# A nanobody against a winged helix-turn-helix transcriptional regulator

## The starting design and how it sat

The starting design was a 114-residue nanobody (VHH) modelled against a winged helix-turn-helix transcriptional regulator. All structures and binding effects described here were predicted by computation, not measured in a laboratory.

Target sequence: MKKIKYGAFCELYGKSLRNRALEYVLELNRLDFAVGDLAREIGISRPKAYQIIGELEKEELVRKSRIVGGTQLYVLNETDGRVKILRKAFRECLKSVMEYHEAGKIALSA

Starting nanobody: QVQLVETGGGLVQPGGSLRLSCTASGFKLSLFAMTWYRQAPGKQRELVAVITGYGYLANYTDSVRGRFTISRDNTKNMVYLQMNSLKPEDTAVYYCNVWLWDSWGQGTQVTVSS

Folding the sequences together gives this model.
């Protein structure tokens, strides 16, 4: 049994494992991560998580950061133009959830 | 209206502990990833810890890993940062934030002095 909880980003742009992985990476907001943690968080096998992260790395949406205890960590490639677009889209998805749930229907000047 | 208020800072000796609190109002905390940041004098603000919205999985910057724990209490609409084994280099103003906001509150001062 694999119960995958999709957030607002996935609800809007598609319920796929790729989008759920992107959602996780976006939530981490520049912290690096181990592929095993991603696999556990989104509820998929380690091989599938490595496949997805490998694809995202080839696209330069994530990059290798460092090795800790023999484990390769990855991080969002913040300078990539498509990553900047994804971050904006993620922000707008979260704003819409906040507005929809009434308790978060407040616009703040930034 | 959305509001995040940080409390719990103070003066503590090296090796001591503090627990910071972040009270959210105007939105349901449980729907969002929550983040702690800190800013030391003369330095840029740095990300300290994240707790995800759906998995409640926590992650940390290296300098605090193993010493700090981020957690949340959805019934109180609060996020916490438990800080153990504090060091002088942890001295900073600490801020909580929701990923989507660009504005910062007043934060809470943590001072670790020998």
């Amino acid at each position: 049994m694999k119960k995958i909880k999709y957030g607002a980003f996935c609800e809007l742009y598609g319920k796929s494992l790729r989008n759920r992985a992107l959602e996780y990476v976006l939530e981490l907001n520049r912290l690096d991560f181990a592929v095993g943690d991603l696999a556990r968080e989104i509820g998929i096998s380690r091989p599938k998580a490595y496949q997805i992260i490998g694809e995202l790395e080839k696209e330069e949406l994530v990059r290798k950061s460092r090795i800790v205890g023999g484990t390769q960590l990855y991080v969002l490639n913040e300078t990539d133009g498509r990553v900047k677009i994804l971050r904006k889209a993620f922000r707008e998805c979260l704003k819409s959830v906040m507005e929809y749930h009434e308790a978060g229907k407040i616009a703040l000047s930034a | 209206q959305v509001q995040l208020v940080e409390t719990g800072g103070g003066l503590v000796q090296p090796g001591g502990s503090l627990r910071l609190s972040c009270t959210a109002s105007g939105f349901k905390l449980s729907l969002f990833a929550m983040t702690w940041y800190r800013q030391a004098p003369g330095k840029q603000r740095e990300l300290v810890a994240v707790i995800t919205g759906y998995g409640y999985l926590a992650n940390y910057t290296d300098s605090v890993r193993g010493r700090f724990t981020i957690s949340r209490d959805n019934t109180k609409n609060m996020v916490y940062l438990q800080m153990n084994s504090l060091k002088p280099e942890d001295t900073a103003v600490y801020y909580c934030n929701v990923w989507l906001w660009d504005s910062w509150g007043q934060g809470t001062q943590v001072t670790v002095s020998s």

Numbering runs sequentially along each chain and follows no antibody scheme.

The nanobody sat on a mostly helical surface. CDR1 and CDR3 covered the stretch from target R87 to H101, with binder F27, F32 and L100 gathered around target M98. CDR2 faced an acidic patch, where it hydrogen-bonded to target E27 and E41. In the framework, binder Y37 hydrogen-bonded to target N29, binder L47 touched target L31, and binder D62 formed a salt bridge with target R66.

## The three CDR loops

Together, G26A, F32P and L100V greatly decreased predicted affinity relative to the starting design. The backbone of binder G26 had bonded to that of target G104, while binder F32 and L100 had covered target L94 and M98. The variant could not be placed reliably, but smaller side chains may have left that hydrophobic patch exposed, and proline may have distorted CDR1.

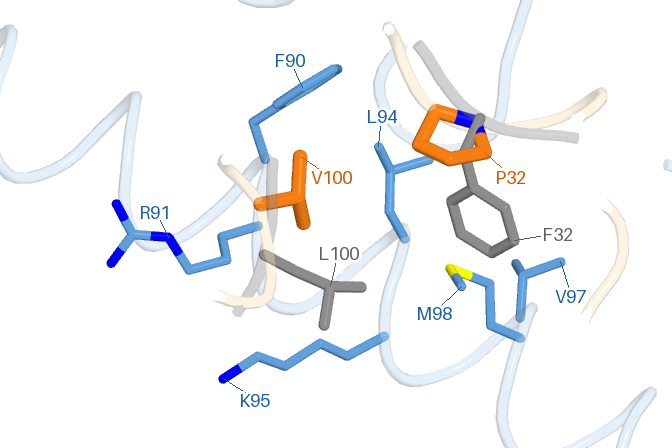
L100V and F32P are shown near target F90, L94 and M98, with old side chains in gray, new ones in orange and target residues in blue. Only one of the repeated predictions is pictured each time, with dashes for its possible hydrogen bonds; the text goes by what most predictions agree on, which may be fewer bonds.

A variant with G26A, N59Y and W101Y was predicted to bind more weakly. Binder position 59 exchanged its hydrogen bond to the target D32 backbone for one to target Y24, and its new ring lay against target L28, L31 and F33. Binder A26 touched target E102, and binder Y101 reached target K95 and M98. These gains apparently did not repay the losses, which included the bond from binder Y37 to target N29.

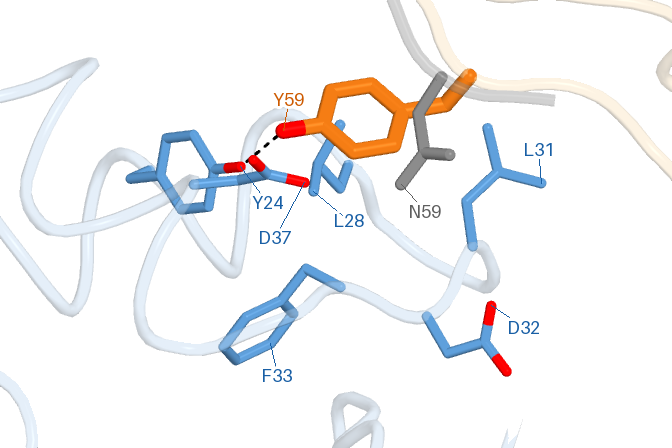
N59Y is shown with target Y24, L28, L31, D32 and F33.

Combining G26V, F32D and G53M was predicted to destabilize the complex severely, and no dependable pose emerged. Aspartate would put a charge where binder F32 had met nonpolar target L94 and M98. Methionine might also crowd the spot where the binder G53 backbone had bonded to target E27.

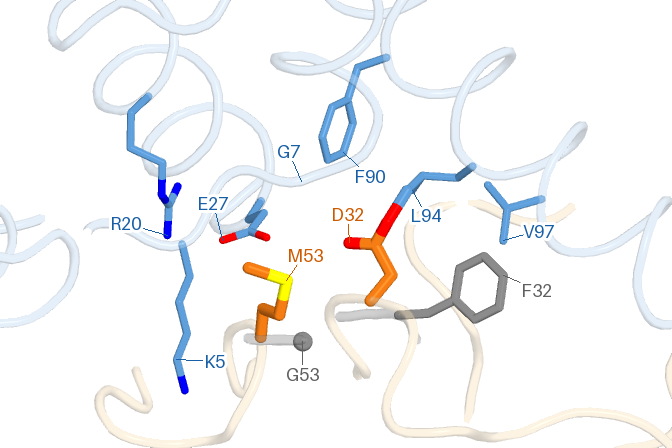
F32D and G53M are shown with target R20, E27, F90, L94 and V97.

With A33H, G55K and N59A, predicted affinity fell sharply. Binder A33 had touched target E27, the binder G55 backbone had bonded to target E41, and binder N59 had bonded to target D32. Alanine cannot keep that last side-chain bond, and the larger residues may not have fitted, though no trustworthy pose was available to check.

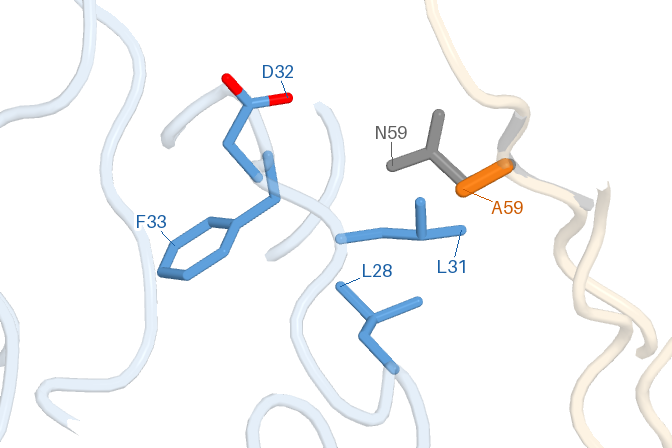
N59A is shown near target L31, D32 and F33, with the variant laid onto the earlier design's pose.

Y54R, N59Y and D102E decreased predicted affinity. Binder Y54 had rested against target K5, G7, E23 and E27, a patch of mixed charge, whereas binder D102 had no lasting contact. Losing the bond from binder N59 may have mattered here too, but the variant's placement was too uncertain to explain the result.

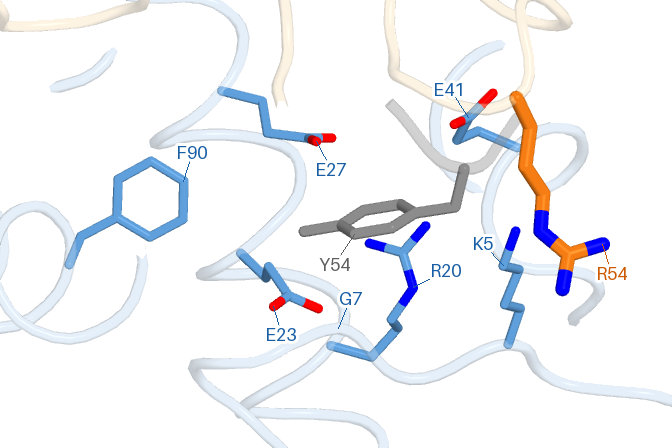
Y54R is shown near target K5, R20, E23 and E27, with the variant overlaid on the earlier design's pose.

## CDR2 and the acidic patch

G53S alone left predicted affinity essentially unchanged. Serine kept the backbone hydrogen bond to target E27 and added one through its hydroxyl, while binder L100 slipped away from target K95 and M98. A new hydrogen bond often gains little because both partners must first give up water, which may have been the case here.

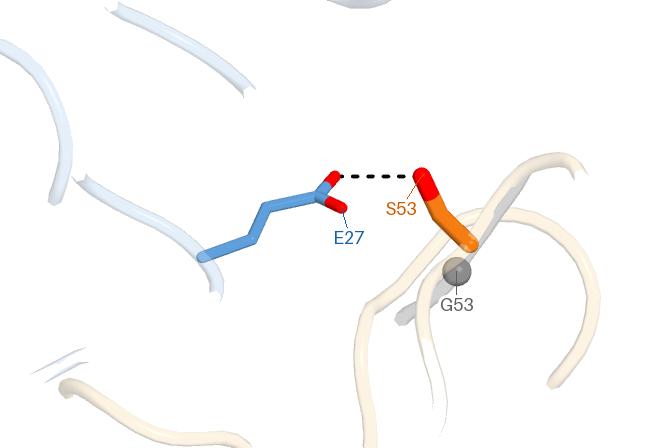
G53S is shown beside target E27.

The L57A variant was predicted to bind about as tightly as the running best, still the starting design. Alanine gave up leucine's contacts with target Y24 and D37 but stayed against target E41 and gained a backbone hydrogen bond to it. Hydrophobic bulk therefore seemed dispensable at this position.

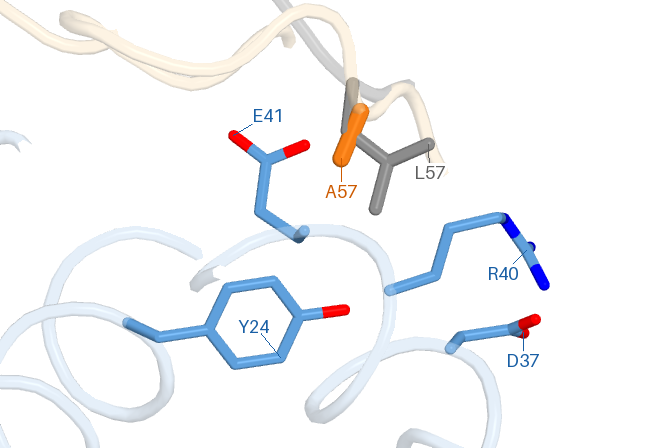
L57A is shown with target Y24, D37, R40 and E41.

At the same position, L57P was predicted to destabilize the complex. Like alanine, proline touched only target E41, but it has no backbone NH to donate. The backbone bonds from binder G53 to target E27 and from binder G55 to target E41 also disappeared, suggesting that the loop's backbone geometry mattered more than the leucine side chain.

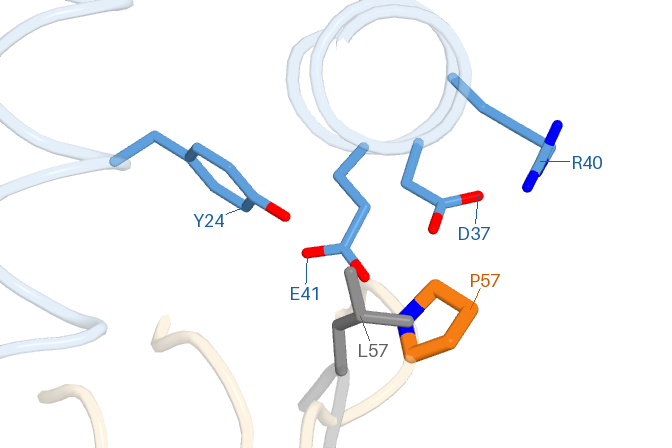
L57P is shown with target Y24, D37, R40 and E41.

## The loops along the target helices

Predicted affinity decreased with G26N, L31M, F32W and W101F. Binder positions 26 and 31 lost their hold on target G104 and H101, respectively. Binder W32 touched target L94 and V97 but no longer target M98, which binder F101 now reached. A looser CDR1 was a plausible cause, though no substitution was isolated.

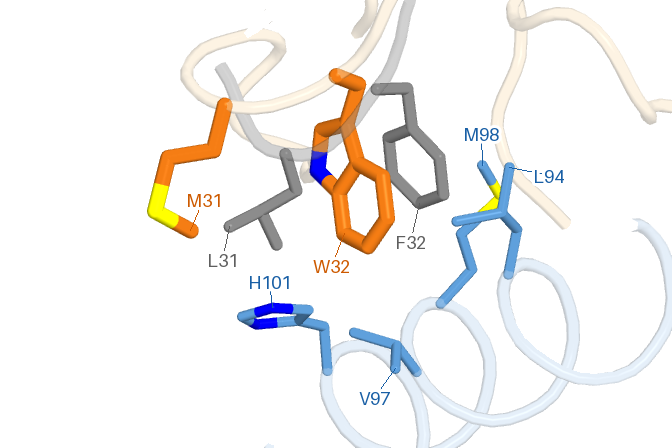
F32W and L31M are shown with target L94, V97, M98 and H101.

The variant carrying K28P, G53S and W99L was predicted to bind more tightly and became the running best. Binder K28 had only grazed target A103, whereas proline rested on target H101. Binder L99 sat against target E27 and N29, giving up tryptophan's bond to the target L26 backbone and its contacts with target R87, F90 and R91.

The pose shifted, bringing binder L31 and F32 to target A8, and binder S53 again bonded to target E27. Since G53S had been neutral alone, the gain probably required one or both of the other substitutions.

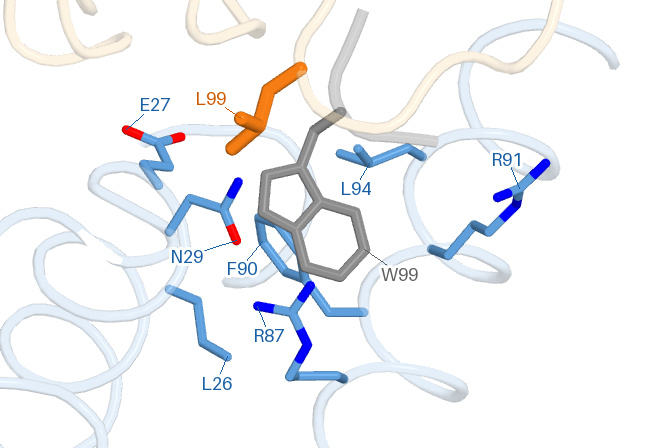
W99L is shown with target L26, E27, N29, R87, F90 and R91.

On that background, P28F, L31G, A33Y and L57F caused a large drop in predicted affinity and left no reliable pose. The substitutions removed the proline against target H101 and the leucine against target Y6 and G7. They also placed aromatic rings beside target E27 and E41, where there may have been too little room.

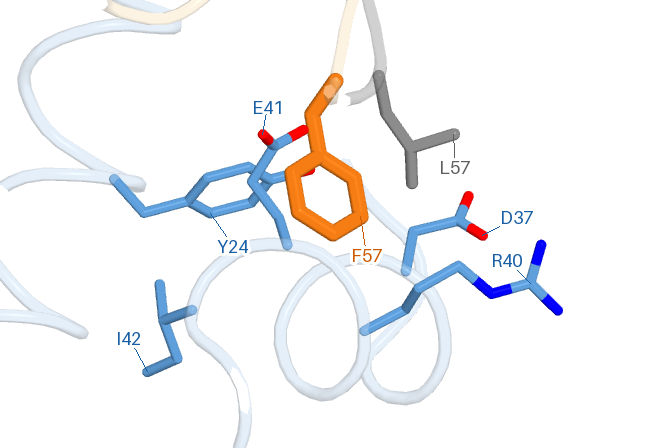
L57F is shown near target Y24, D37 and E41, with the variant laid onto the earlier design's pose.

L31A, Y56V, L57T and L100F together were predicted to stabilize the complex, and all were carried forward. Binder F100 lay against target R87, F90 and R91, the surface once covered by binder W99, where a ring can meet both an aromatic partner and long arginine side chains. Binder T57 added a hydroxyl bond to target E41, binder V56 touched target R40 and E41, and binder A31 made no stable contact. The ring and the hydroxyl were both plausible contributors, but their shares could not be separated.

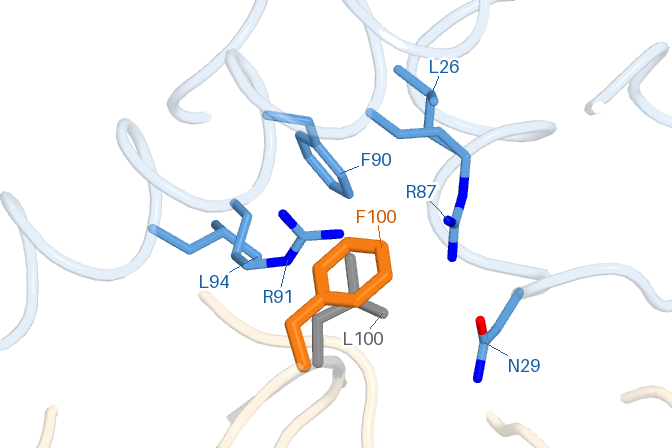
L100F is shown with target R87, F90, R91 and L94.

## Around target E41

Y54T increased predicted affinity and was kept in the running best. The tyrosine had bonded to the backbone of target K5, Y6 and G7 and leaned on target K5 and R20. Threonine replaced all of this with a hydrogen bond to target E41, joining binder T52 and T57 around that carboxylate. A short hydroxyl side chain aimed at a charged acceptor was apparently worth more than the broader contact near the target's N-terminus.

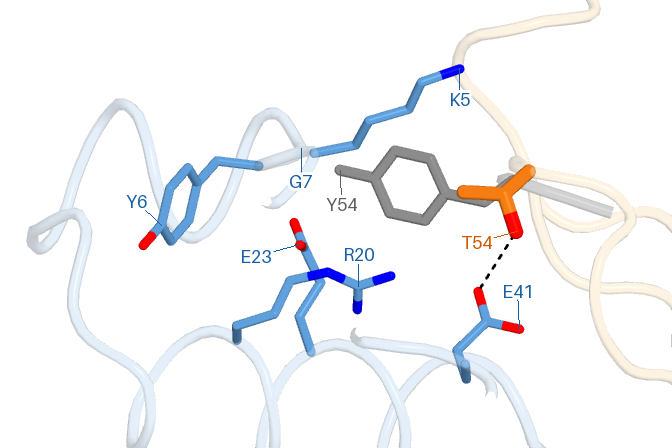
Y54T is shown with target K5, Y6, G7, R20 and E41.

A variant with F27T, T52V, V56K and T57I was predicted to bind far more weakly. Binder V52 and I57 still touched target Y24 and E41 but made no hydrogen bonds to the glutamate. Binder T27 only brushed target M98 and H101, and binder K56 hardly reached target E41 despite its opposite charge. Nonpolar groups around a carboxylate were a likely penalty, as was losing the CDR1 ring.

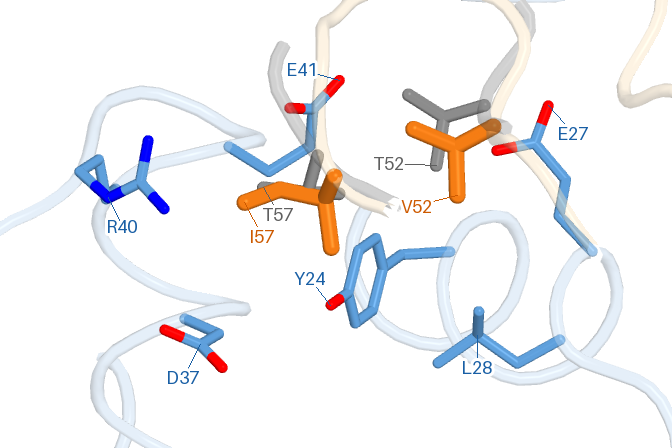
T57I and T52V are shown with target Y24, E27, D37 and E41.

T52R, S53K, T57V and F100N were predicted to destabilize the complex greatly. In a shifted pose, binder R52 formed a salt bridge with target E41, but binder positions 54 and 57 lost their bonds to it, and binder K53 left target E27 for target S109. Binder N100 bonded to target L26, E27 and N29 instead of covering target F90. Complementary charge did not appear to make up for the lost hydroxyls and ring.

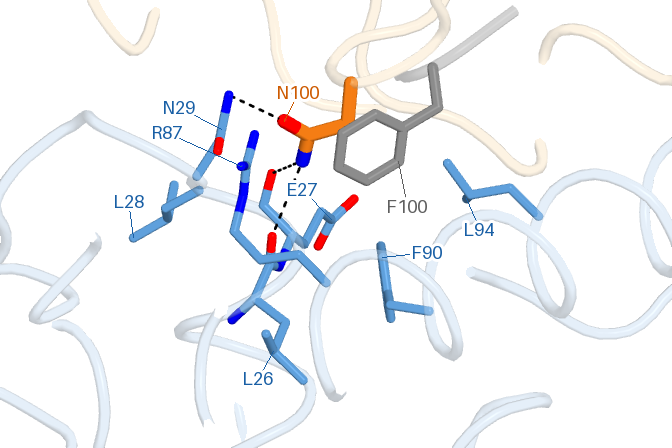
F100N is shown with target L26, E27, N29, R87 and F90.

## The flanks of the loops

Predicted affinity dropped steeply with P28H, V50F, V56A and D102W. The nanobody adopted a different pose, in which the previously unengaged binder position 102 lay against target E27, F90, L94 and V97. Binder F50 touched target Y24 and L28, while binder H28 and A56 had no persistent partners. The new aromatic bulk may have displaced a better-fitting arrangement.

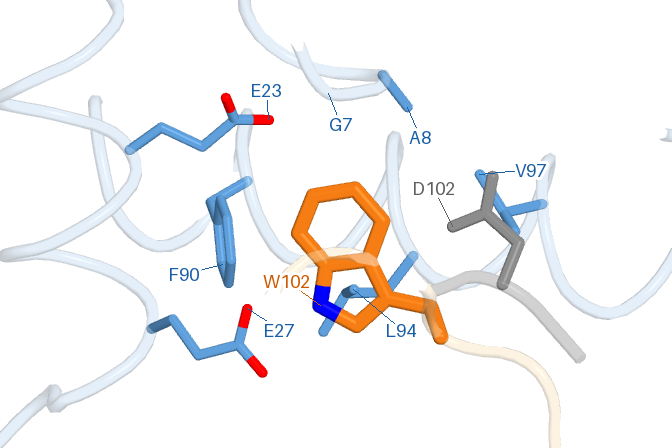
D102W is shown with target E27, F90, L94 and V97, with the old binder laid onto the new pose.

The single substitution A58G was predicted to weaken binding. Neither residue contacted the target steadily, though binder T57 lost its packing against target E41 and binder N59 gained contact with target L28. Glycine may have acted indirectly by making CDR2 more flexible.

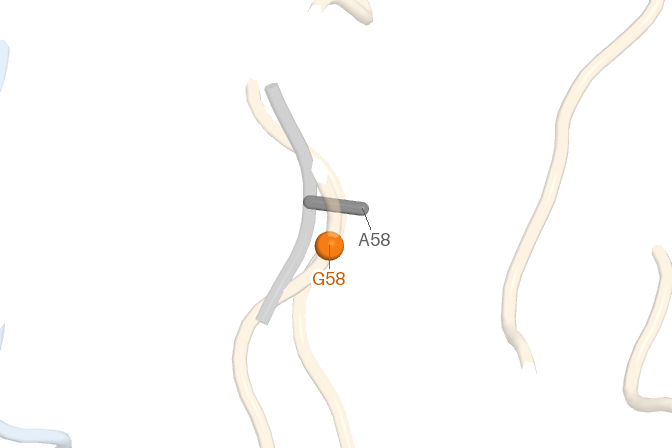
A58G is shown with no target residue close enough to draw.

S30N made no appreciable difference to predicted affinity and was not kept. Neither serine nor asparagine engaged the target from this CDR1 position, consistent with a tolerated exchange of small polar residues.

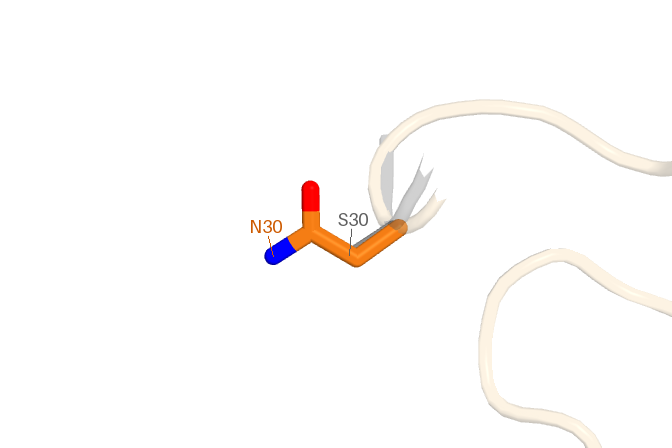
S30N is shown without target residues, none being near enough to draw.

## The whole interface

The best design overall carried K28P, L31A, G53S, Y54T, Y56V, L57T, W99L and L100F, and was predicted to bind far more tightly than the starting design.

Final nanobody: QVQLVETGGGLVQPGGSLRLSCTASGFPLSAFAMTWYRQAPGKQRELVAVITSTGVTANYTDSVRGRFTISRDNTKNMVYLQMNSLKPEDTAVYYCNVLFWDSWGQGTQVTVSS

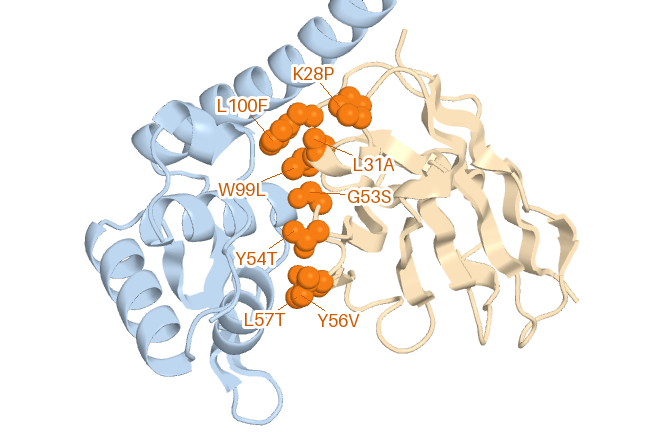
The final complex is shown with the target in pale blue, the binder in pale orange and side chains that differ from the start as orange spheres.

At the acidic patch, the predictions favored small hydrogen-bond donors: binder T52, T54 and T57 around target E41, and binder S53 at target E27. Of the substitutions kept, only Y54T was shown to help on its own. Along the helix bearing target F90 and M98, they favored nonpolar side chains, with binder F27 and F32 at target M98, binder P28 at target H101, and binder L99 and F100 around target F90. Binder Y37, L47, V50 and N59 held the target segment from L28 to D32 through a mix of hydrogen bonds and aliphatic contact.

The predictions disfavored proline at binder position 57 and glycine at 58. With less certainty, because these substitutions came in groups, they also argued against replacing binder F32 or N59, exchanging the CDR2 hydroxyls for nonpolar or long basic side chains, and adding rings at binder positions 33 and 50.